Nanobody design against a Micromonospora DUF2267 protein

The target is a DUF2267 domain-containing protein from Micromonospora, possibly one domain of a longer chain. Its site is a largely helical surface with adjoining loops.

Target sequence: MRRRRGTGRPITRATLETLAERITGGQARDLASQLPQELRGLVARPTEDPERFGLADFFERVQSRAGVDRQVATDGARAVLDTLRESVRAKEYWDAVDQLPQEFWQLTGPRPERLQTRRVGT

Starting nanobody, the first working design: DVQLVESGGGVVQPGGSLRLSCVASGYTFTPRSMGWYRQAPGKEREKVAHIYIGNIIDYADSAKGRFTISRDESKNTVYLQMNSLRPEDTAAYYCRARIGPESVEYWGQGTLVTVSS

Structure prediction before any mutation:
């Protein structure tokens, strides 16, 4: 079976590294401090300012770094983010997500139907 | 442009209460998240209470049990009810919000809270 079990760690690292590039350096370190030591590489290359890329580029970076097909990268990144959400304190997780454009919610949560934007005055 | 305007600061005695308000105004989207930070003289700004996206509320340890954050989305307003105030709560209190699809960060100008006998 060509499962991602043998590739799960590369996807995990690729996803976390890519996330760390998209959020502020301080937020990346706060998340990393709550991870197993072998995954704390998120803080190894801190940038003070985040790189600004969209969700498609996020998946492309994960795909390239993990060396997997696009569908595997996409599904794997979602699974990694689900695990991250359960593994770290909620305040650090959602503060990090708060920095991301809304398109990232399909990767990170929350569910769009509960947090639709509303215009002030019409 | 988007503006955040705080109000409700003042001078109170220890054990007293204050209610801070922050109104977000402008032509854009309902804020994704809103909260309160404070900065005492000579200290770094610190989070007090925040409502993140997903309606997750977080309190600093120093605020738990004494402060309550709430939000009125119809008025784009966030409140901080501060009870059992202590001298160490003396600080400038700032409203922070992230607004719009690109999550632009905004800060208010601050409201002063002084707790002294």
């Amino acid at each position: 079976m060509r499962r991602r079990r043998g590739t799960g760690r590369p996807i995990t690292r690729a996803t976390l590294e890519t996330l760390a590039e998209r959020i502020t350096g301080g937020q990346a370190r706060d998340l990393a401090s709550q991870l197993p030591q072998e995954l704390r590489g998120l803080v190894a290359r801190p940038t003070e300012d985040p790189e600004r890329f969209g969700l498609a580029d996020f998946f492309e970076r994960v795909q390239s770094r993990a060396g997997v097909d696009r569908q595997v990268a996409t599904d794997g990144a979602r699974a990694v983010l689900d695990t991250l959400r359960e593994s770290v304190r909620a305040k650090e997780y959602w503060d990090a997500v708060d920095q991301l454009p809304q398109e990232f919610w399909q990767l990170t949560g929350p569910r769009p139907e509960r947090l639709q934007t509303r215009r002030v005055g019409t | 442009d988007v503006q955040l305007v705080e109000s409700g600061g003042g001078v109170v005695q220890p054990g007293g209460s204050l209610r801070l308000s922050c109104v977000a105004s402008g032509y854009t989207f309902t804020p994704r998240s809103m909260g309160w930070y404070r900065q005492a003289p000579g200290k770094e700004r610190e989070k007090v209470a925040h409502i993140y996206i997903g309606n997750i509320i977080d309190y600093a340890d120093s605020a738990k049990g004494r402060f309550t954050i709430s939000r009125d989305e119809s008025k784009n307003t966030v409140y901080l009810q501060m009870n059992s105030l202590r001298p160490e709560d003396t600080a400038a209190y700032y409203c922070r919000a992230r607004i719009g699809p690109e999550s632009v960060e905004y800060w208010g100008q601050g409201t002063l809270v002084t707790v002294s006998s």

Residues are numbered sequentially along each chain, without an antibody scheme. All structures and binding outcomes here are computer predictions, and none is a measurement.

Design 1. The binder's CDR3 Ser103 hydrogen-bonds to the backbone of target Asp98. What does S103Y do? Prediction: The modelled interaction gets weaker, with no reliable pose. A bulky ring probably cannot sit where the small hydroxyl reaches the backbone.

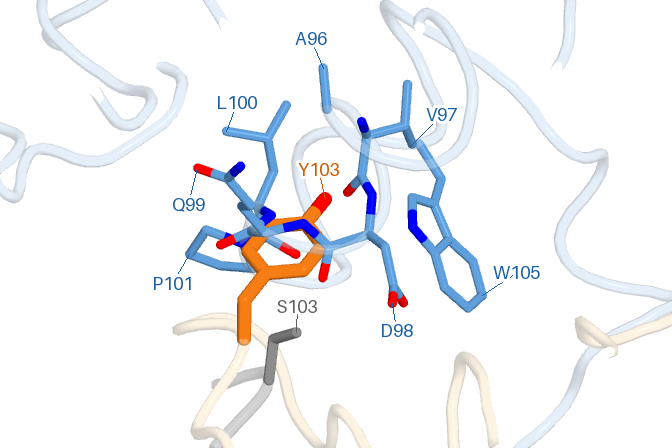
S103Y overlaid on the earlier pose near target Asp98 and Gln99, with the old side chain gray, the new one orange and target residues blue. Here and below, any dashes link polar atoms that lie close in one sampled model; a bond that most other predictions lack is treated as absent in the text.

Design 2. Binder Phe29 in CDR1 rests on target Thr117, while Arg98 in CDR3 forms a salt bridge with target Asp98. How does F29Y+R98M fare? Prediction: The calculation disfavors it and cannot place it confidently. Methionine's lack of charge is a plausible cause, though either replacement could contribute.

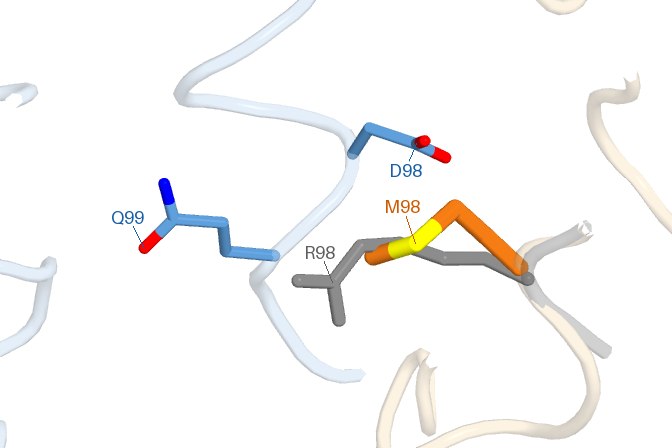
R98M overlaid on the earlier pose, beside target Asp98 and Gln99.

Design 3. The binder's CDR1 Arg32 hydrogen-bonds to the target's Leu100 backbone and lies against Trp105; binder Glu102 grazes target Pro101. What follows from R32M+E102N? Prediction: The modelled interaction weakens and the pose becomes uncertain. Methionine cannot donate arginine's hydrogen bond, which may matter more than the glancing contact.

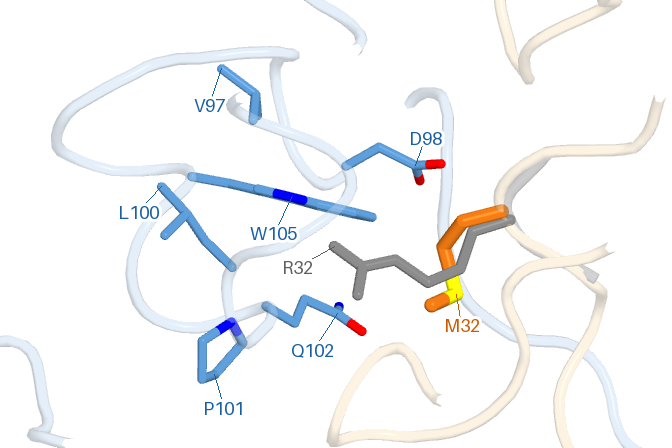
R32M overlaid on the earlier pose, near target Leu100 and Trp105.

Design 4. Binder Phe29 contacts target Thr117, and Asp58 in CDR2 lies against target Lys91. What about F29R+D58Q? Prediction: This pair is disfavored by the calculation, which finds no dependable pose. Removing a negative charge beside lysine may hurt, but the effects cannot be separated.

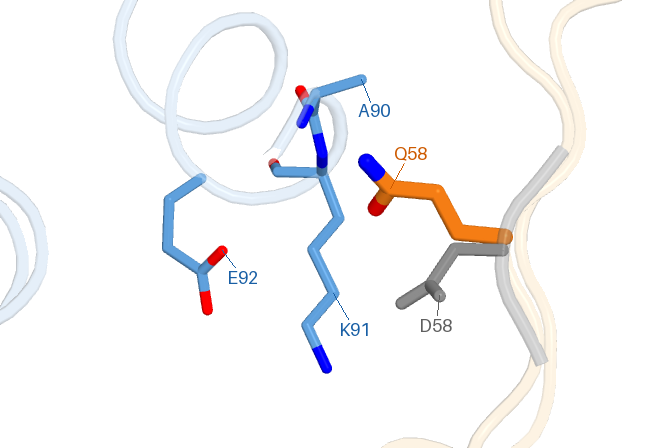
D58Q overlaid on the earlier pose, near target Lys91.

Design 5. The binder's CDR2 Tyr52 sits against target Lys91, Trp94 and Asp95. How does Y52F compare? Prediction: Modelled binding gets weaker, and placement is unsure. Only the hydroxyl is removed, suggesting that it suits these charged neighbors, though packing contacts alone do not explain the loss.

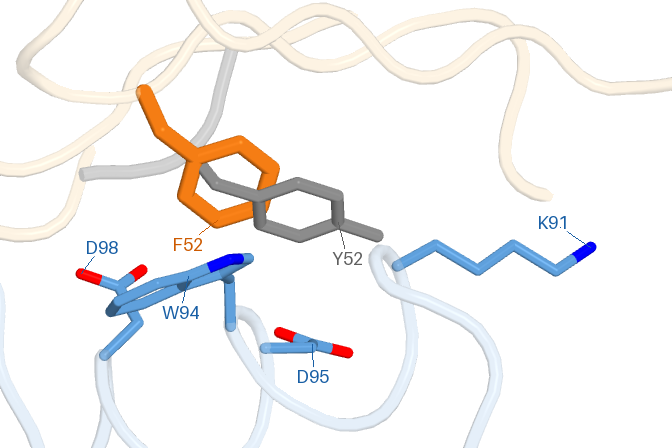
Y52F overlaid on the earlier pose, among target Lys91, Trp94 and Asp95.

Design 6. In CDR1, binder Thr30 hydrogen-bonds to target Arg118, and binder Arg32 engages target Leu100 and Trp105. What does T30Q+R32E do? Prediction: The calculation disfavors the design, leaving its pose unresolved. Glutamate cannot donate to a backbone carbonyl and may repel target Asp98; glutamine's extra length could also contribute.

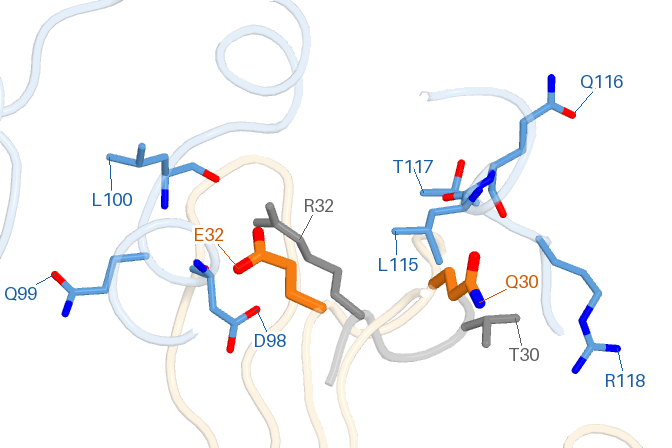
T30Q+R32E overlaid on the earlier pose, near target Asp98, Leu100 and Arg118.

Design 7. The binder's CDR1 Thr28 brushes target Arg118, Arg119 and Val120. What comes of T28Y? Prediction: The modelled interaction gets weaker, with no settled pose. Such light contacts offer little explanation.

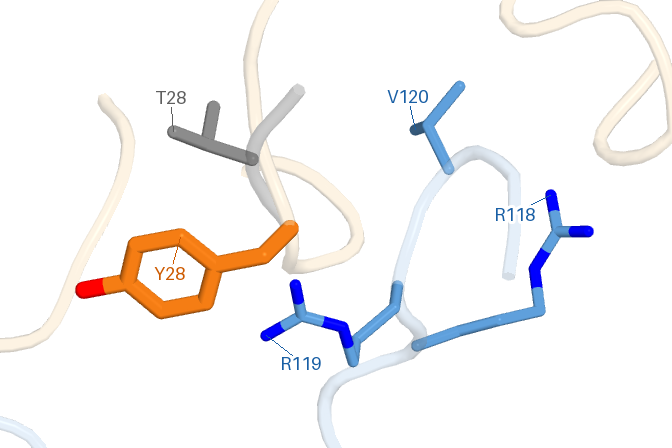
T28Y overlaid on the earlier pose, beside target Arg118, Arg119 and Val120.

Design 8. The binder's CDR3 Pro101 shares a backbone-to-backbone hydrogen bond with target Gln102. How does P101L fare? Prediction: It is disfavored by the calculation and lacks a trustworthy pose. Leucine can form backbone bonds too, so its bulky, nonpolar side chain may simply fit poorly here.

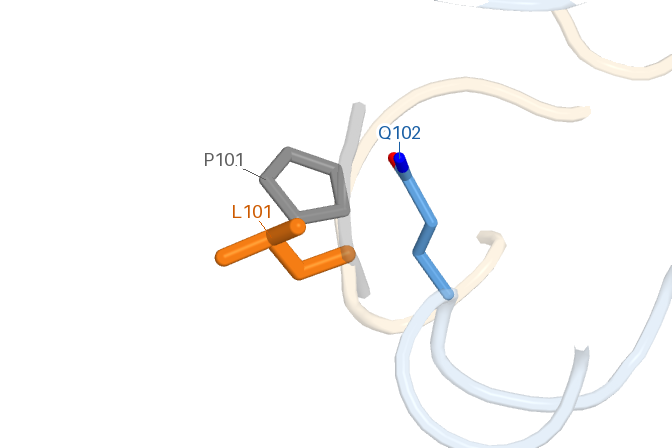
P101L overlaid on the earlier pose, beside target Gln102.

Design 9. Binder Tyr27 in CDR1 skims target Arg119 and Val120, while binder Tyr52 meets target Lys91, Trp94 and Asp95. What happens with Y27N+Y52D? Prediction: The modelled interaction weakens, and no clear pose emerges. Losing a ring and adding negative charge near target Asp95 could explain this, although neither replacement is isolated.

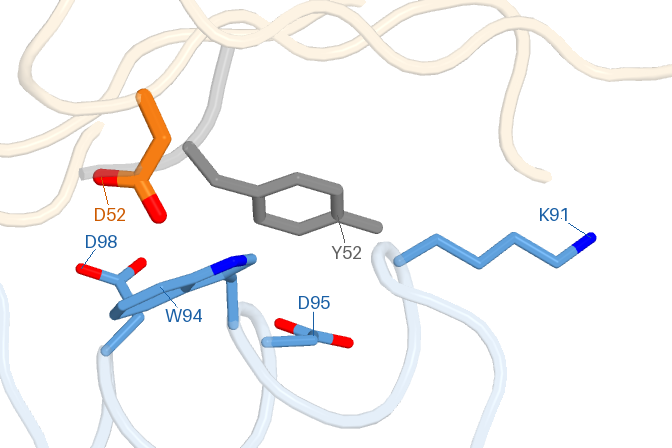
Y52D overlaid on the earlier pose, near target Trp94, Asp95 and Asp98.

Design 10. Binder Phe29 rests on target Thr117, and Gly54 in CDR2 just reaches target Pro110. What does F29G+G54E do? Prediction: The modelled interaction gets stronger, and this becomes the working design. Gly29 has no consistent target contact, while Glu54 packs against target Trp94 and Pro110. Binder Arg32 gains packing and a backbone hydrogen bond with target Asp98; binder Tyr52 leaves target Lys91 and gains Asp98. Added packing and a small resettling may explain the gain, whose credit belongs to the pair.

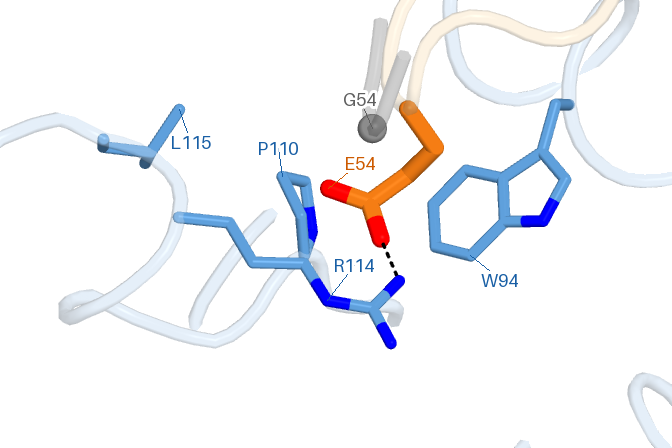
G54E beside target Trp94 and Pro110.

Design 11. Binder Arg32 now bonds to the target's Asp98 and Leu100 backbones and lies on Trp105; binder Tyr52 hydrogen-bonds to target Asp95. What about R32N+Y52F? Prediction: The calculation strongly disfavors it, and the pose is no longer credible. Asparagine probably lacks arginine's reach, and phenylalanine has no hydroxyl to offer the aspartate.

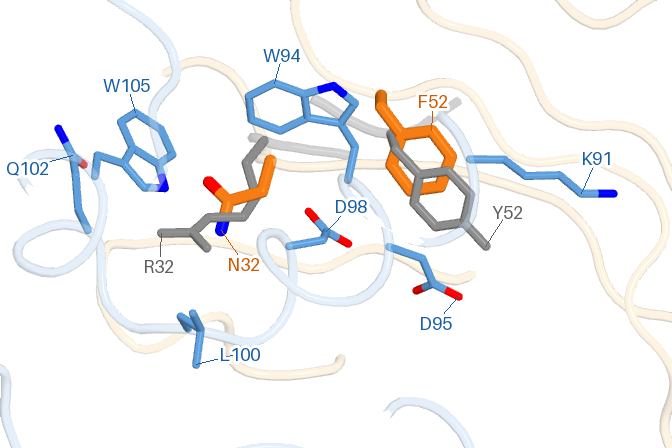
R32N+Y52F overlaid on the earlier pose, near target Asp95, Asp98, Leu100 and Trp105.

Design 12. The binder's CDR2 Ile53 nestles against target Trp94, Val97 and Trp105. How does I53M compare? Prediction: It is favored by the calculation and becomes the working design. Met53 keeps those contacts and reaches target Pro110, while binder Tyr52 gains packing on target Trp94. A longer, flexible side chain seems to fill this hydrophobic patch better.

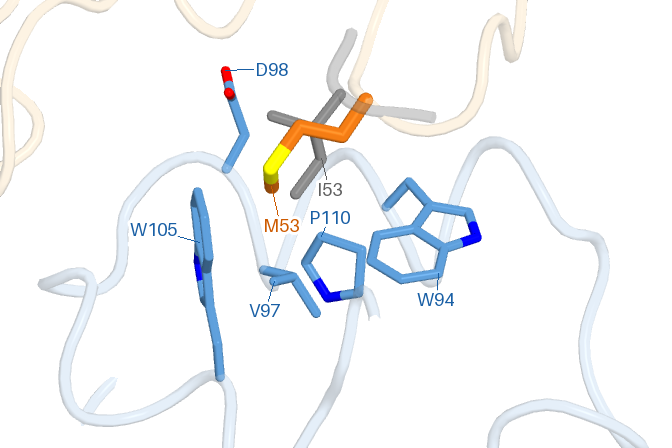
I53M among target Trp94, Val97, Trp105 and Pro110.

Design 13. Binder Pro101 still holds its backbone bond to target Gln102. What follows from P101T? Prediction: The modelled interaction is essentially unchanged, so proline stays. Thr101 keeps the bond and adds packing on target Gln102. Taken with the leucine result, this suggests that a compact side chain suffices.

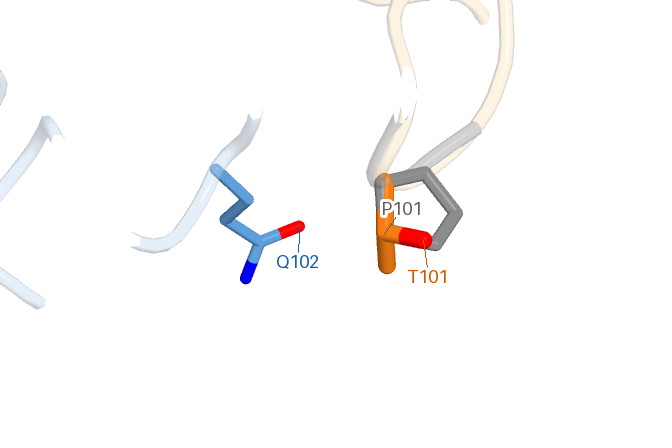
P101T beside target Gln102.

Design 14. Binder Glu54 lies on target Trp94 and Pro110; binder Ser103 bonds to the target's Asp98 backbone and touches Gln99. What does E54Y+S103G do? Prediction: The modelled interaction gets much weaker, with no convincing pose. Glycine removes the bonding hydroxyl, and tyrosine may crowd its neighbors; either could be responsible.

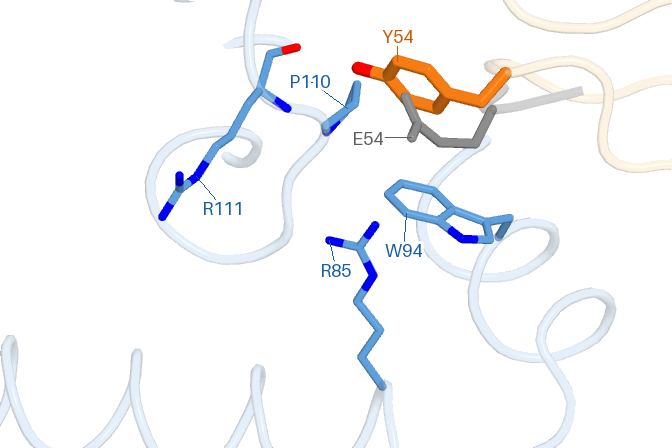
E54Y overlaid on the earlier pose, near target Trp94 and Pro110.

Design 15. Binder Arg98 forms a salt bridge with target Asp98 and packs against it and Gln99. How does R98L fare? Prediction: It is heavily disfavored by the calculation, and its placement is doubtful. Leucine, like methionine earlier, cannot pair with the carboxylate, which points to the salt bridge as important.

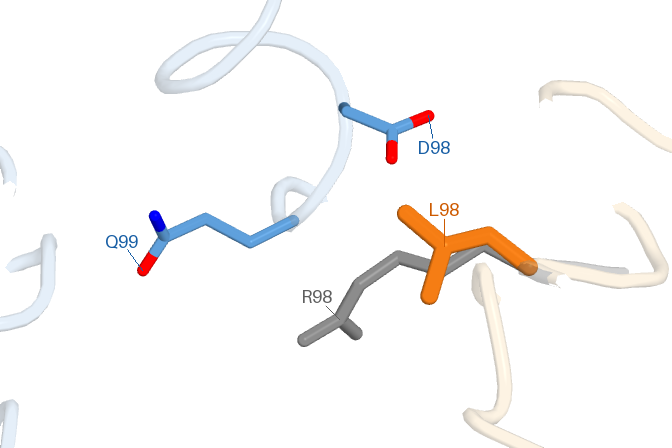
R98L overlaid on the earlier pose, beside target Asp98 and Gln99.

Design 16. The binder's CDR1 Ser33 hydrogen-bonds to target Asp98. What comes of S33G? Prediction: The modelled interaction becomes far weaker. Gly33 makes no lasting target contact, so the missing hydroxyl is the likely cause, perhaps along with a looser loop.

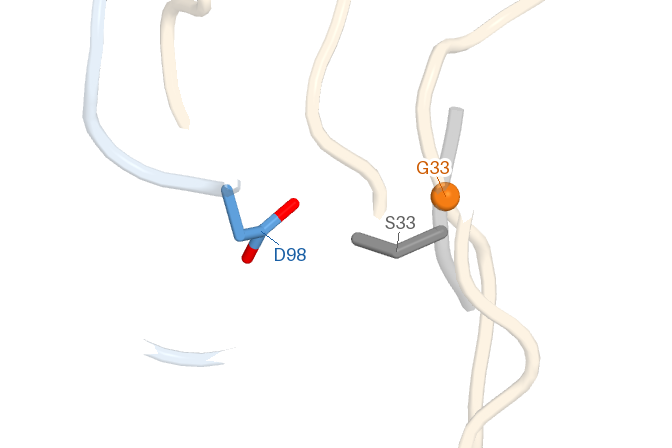
S33G beside target Asp98.

The best design overall is design 12, carrying F29G+I53M+G54E. Its predicted binding is far stronger than the starting nanobody's, with moderate confidence in the interface.

Final sequence: DVQLVESGGGVVQPGGSLRLSCVASGYTGTPRSMGWYRQAPGKEREKVAHIYMENIIDYADSAKGRFTISRDESKNTVYLQMNSLRPEDTAAYYCRARIGPESVEYWGQGTLVTVSS

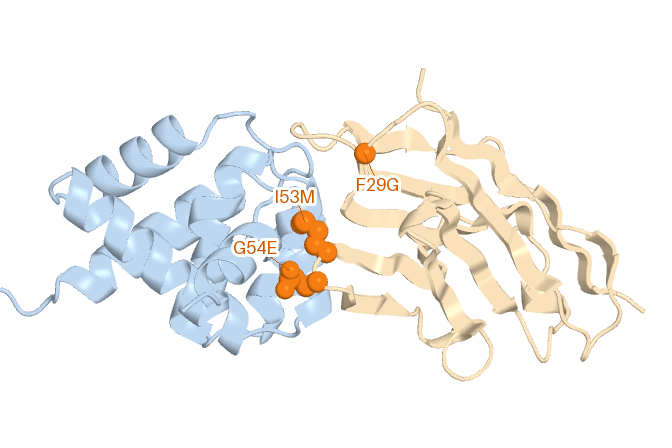
The final complex, with the target pale blue, the binder pale orange and side chains that differ from the start as orange spheres.

The predictions favor a binder that surrounds target Asp98 with hydrogen-bond donors and positive charge: Arg98 for the salt bridge, Ser33 for a hydroxyl, and Ser103 and Arg32 for the target backbone. Arg32 also covers target Trp105, though it is never replaced alone. On the hydrophobic patch of target Trp94, Val97, Trp105 and Pro110, they favor flexible methionine at binder position 53, with Glu54, introduced together with Gly29, packing alongside.

At binder position 52 they favor tyrosine, whose ring meets target Trp94 and whose hydroxyl can bond to Asp95. Binder Lys47 and Asp58 add modelled salt bridges to target Asp95 and Lys91, respectively, and compact proline or threonine suits binder position 101. The calculation argues against stripping the hydroxyl from binder Ser33 or Tyr52, making Arg98 nonpolar, or placing bulky side chains at positions 28, 101 and 103.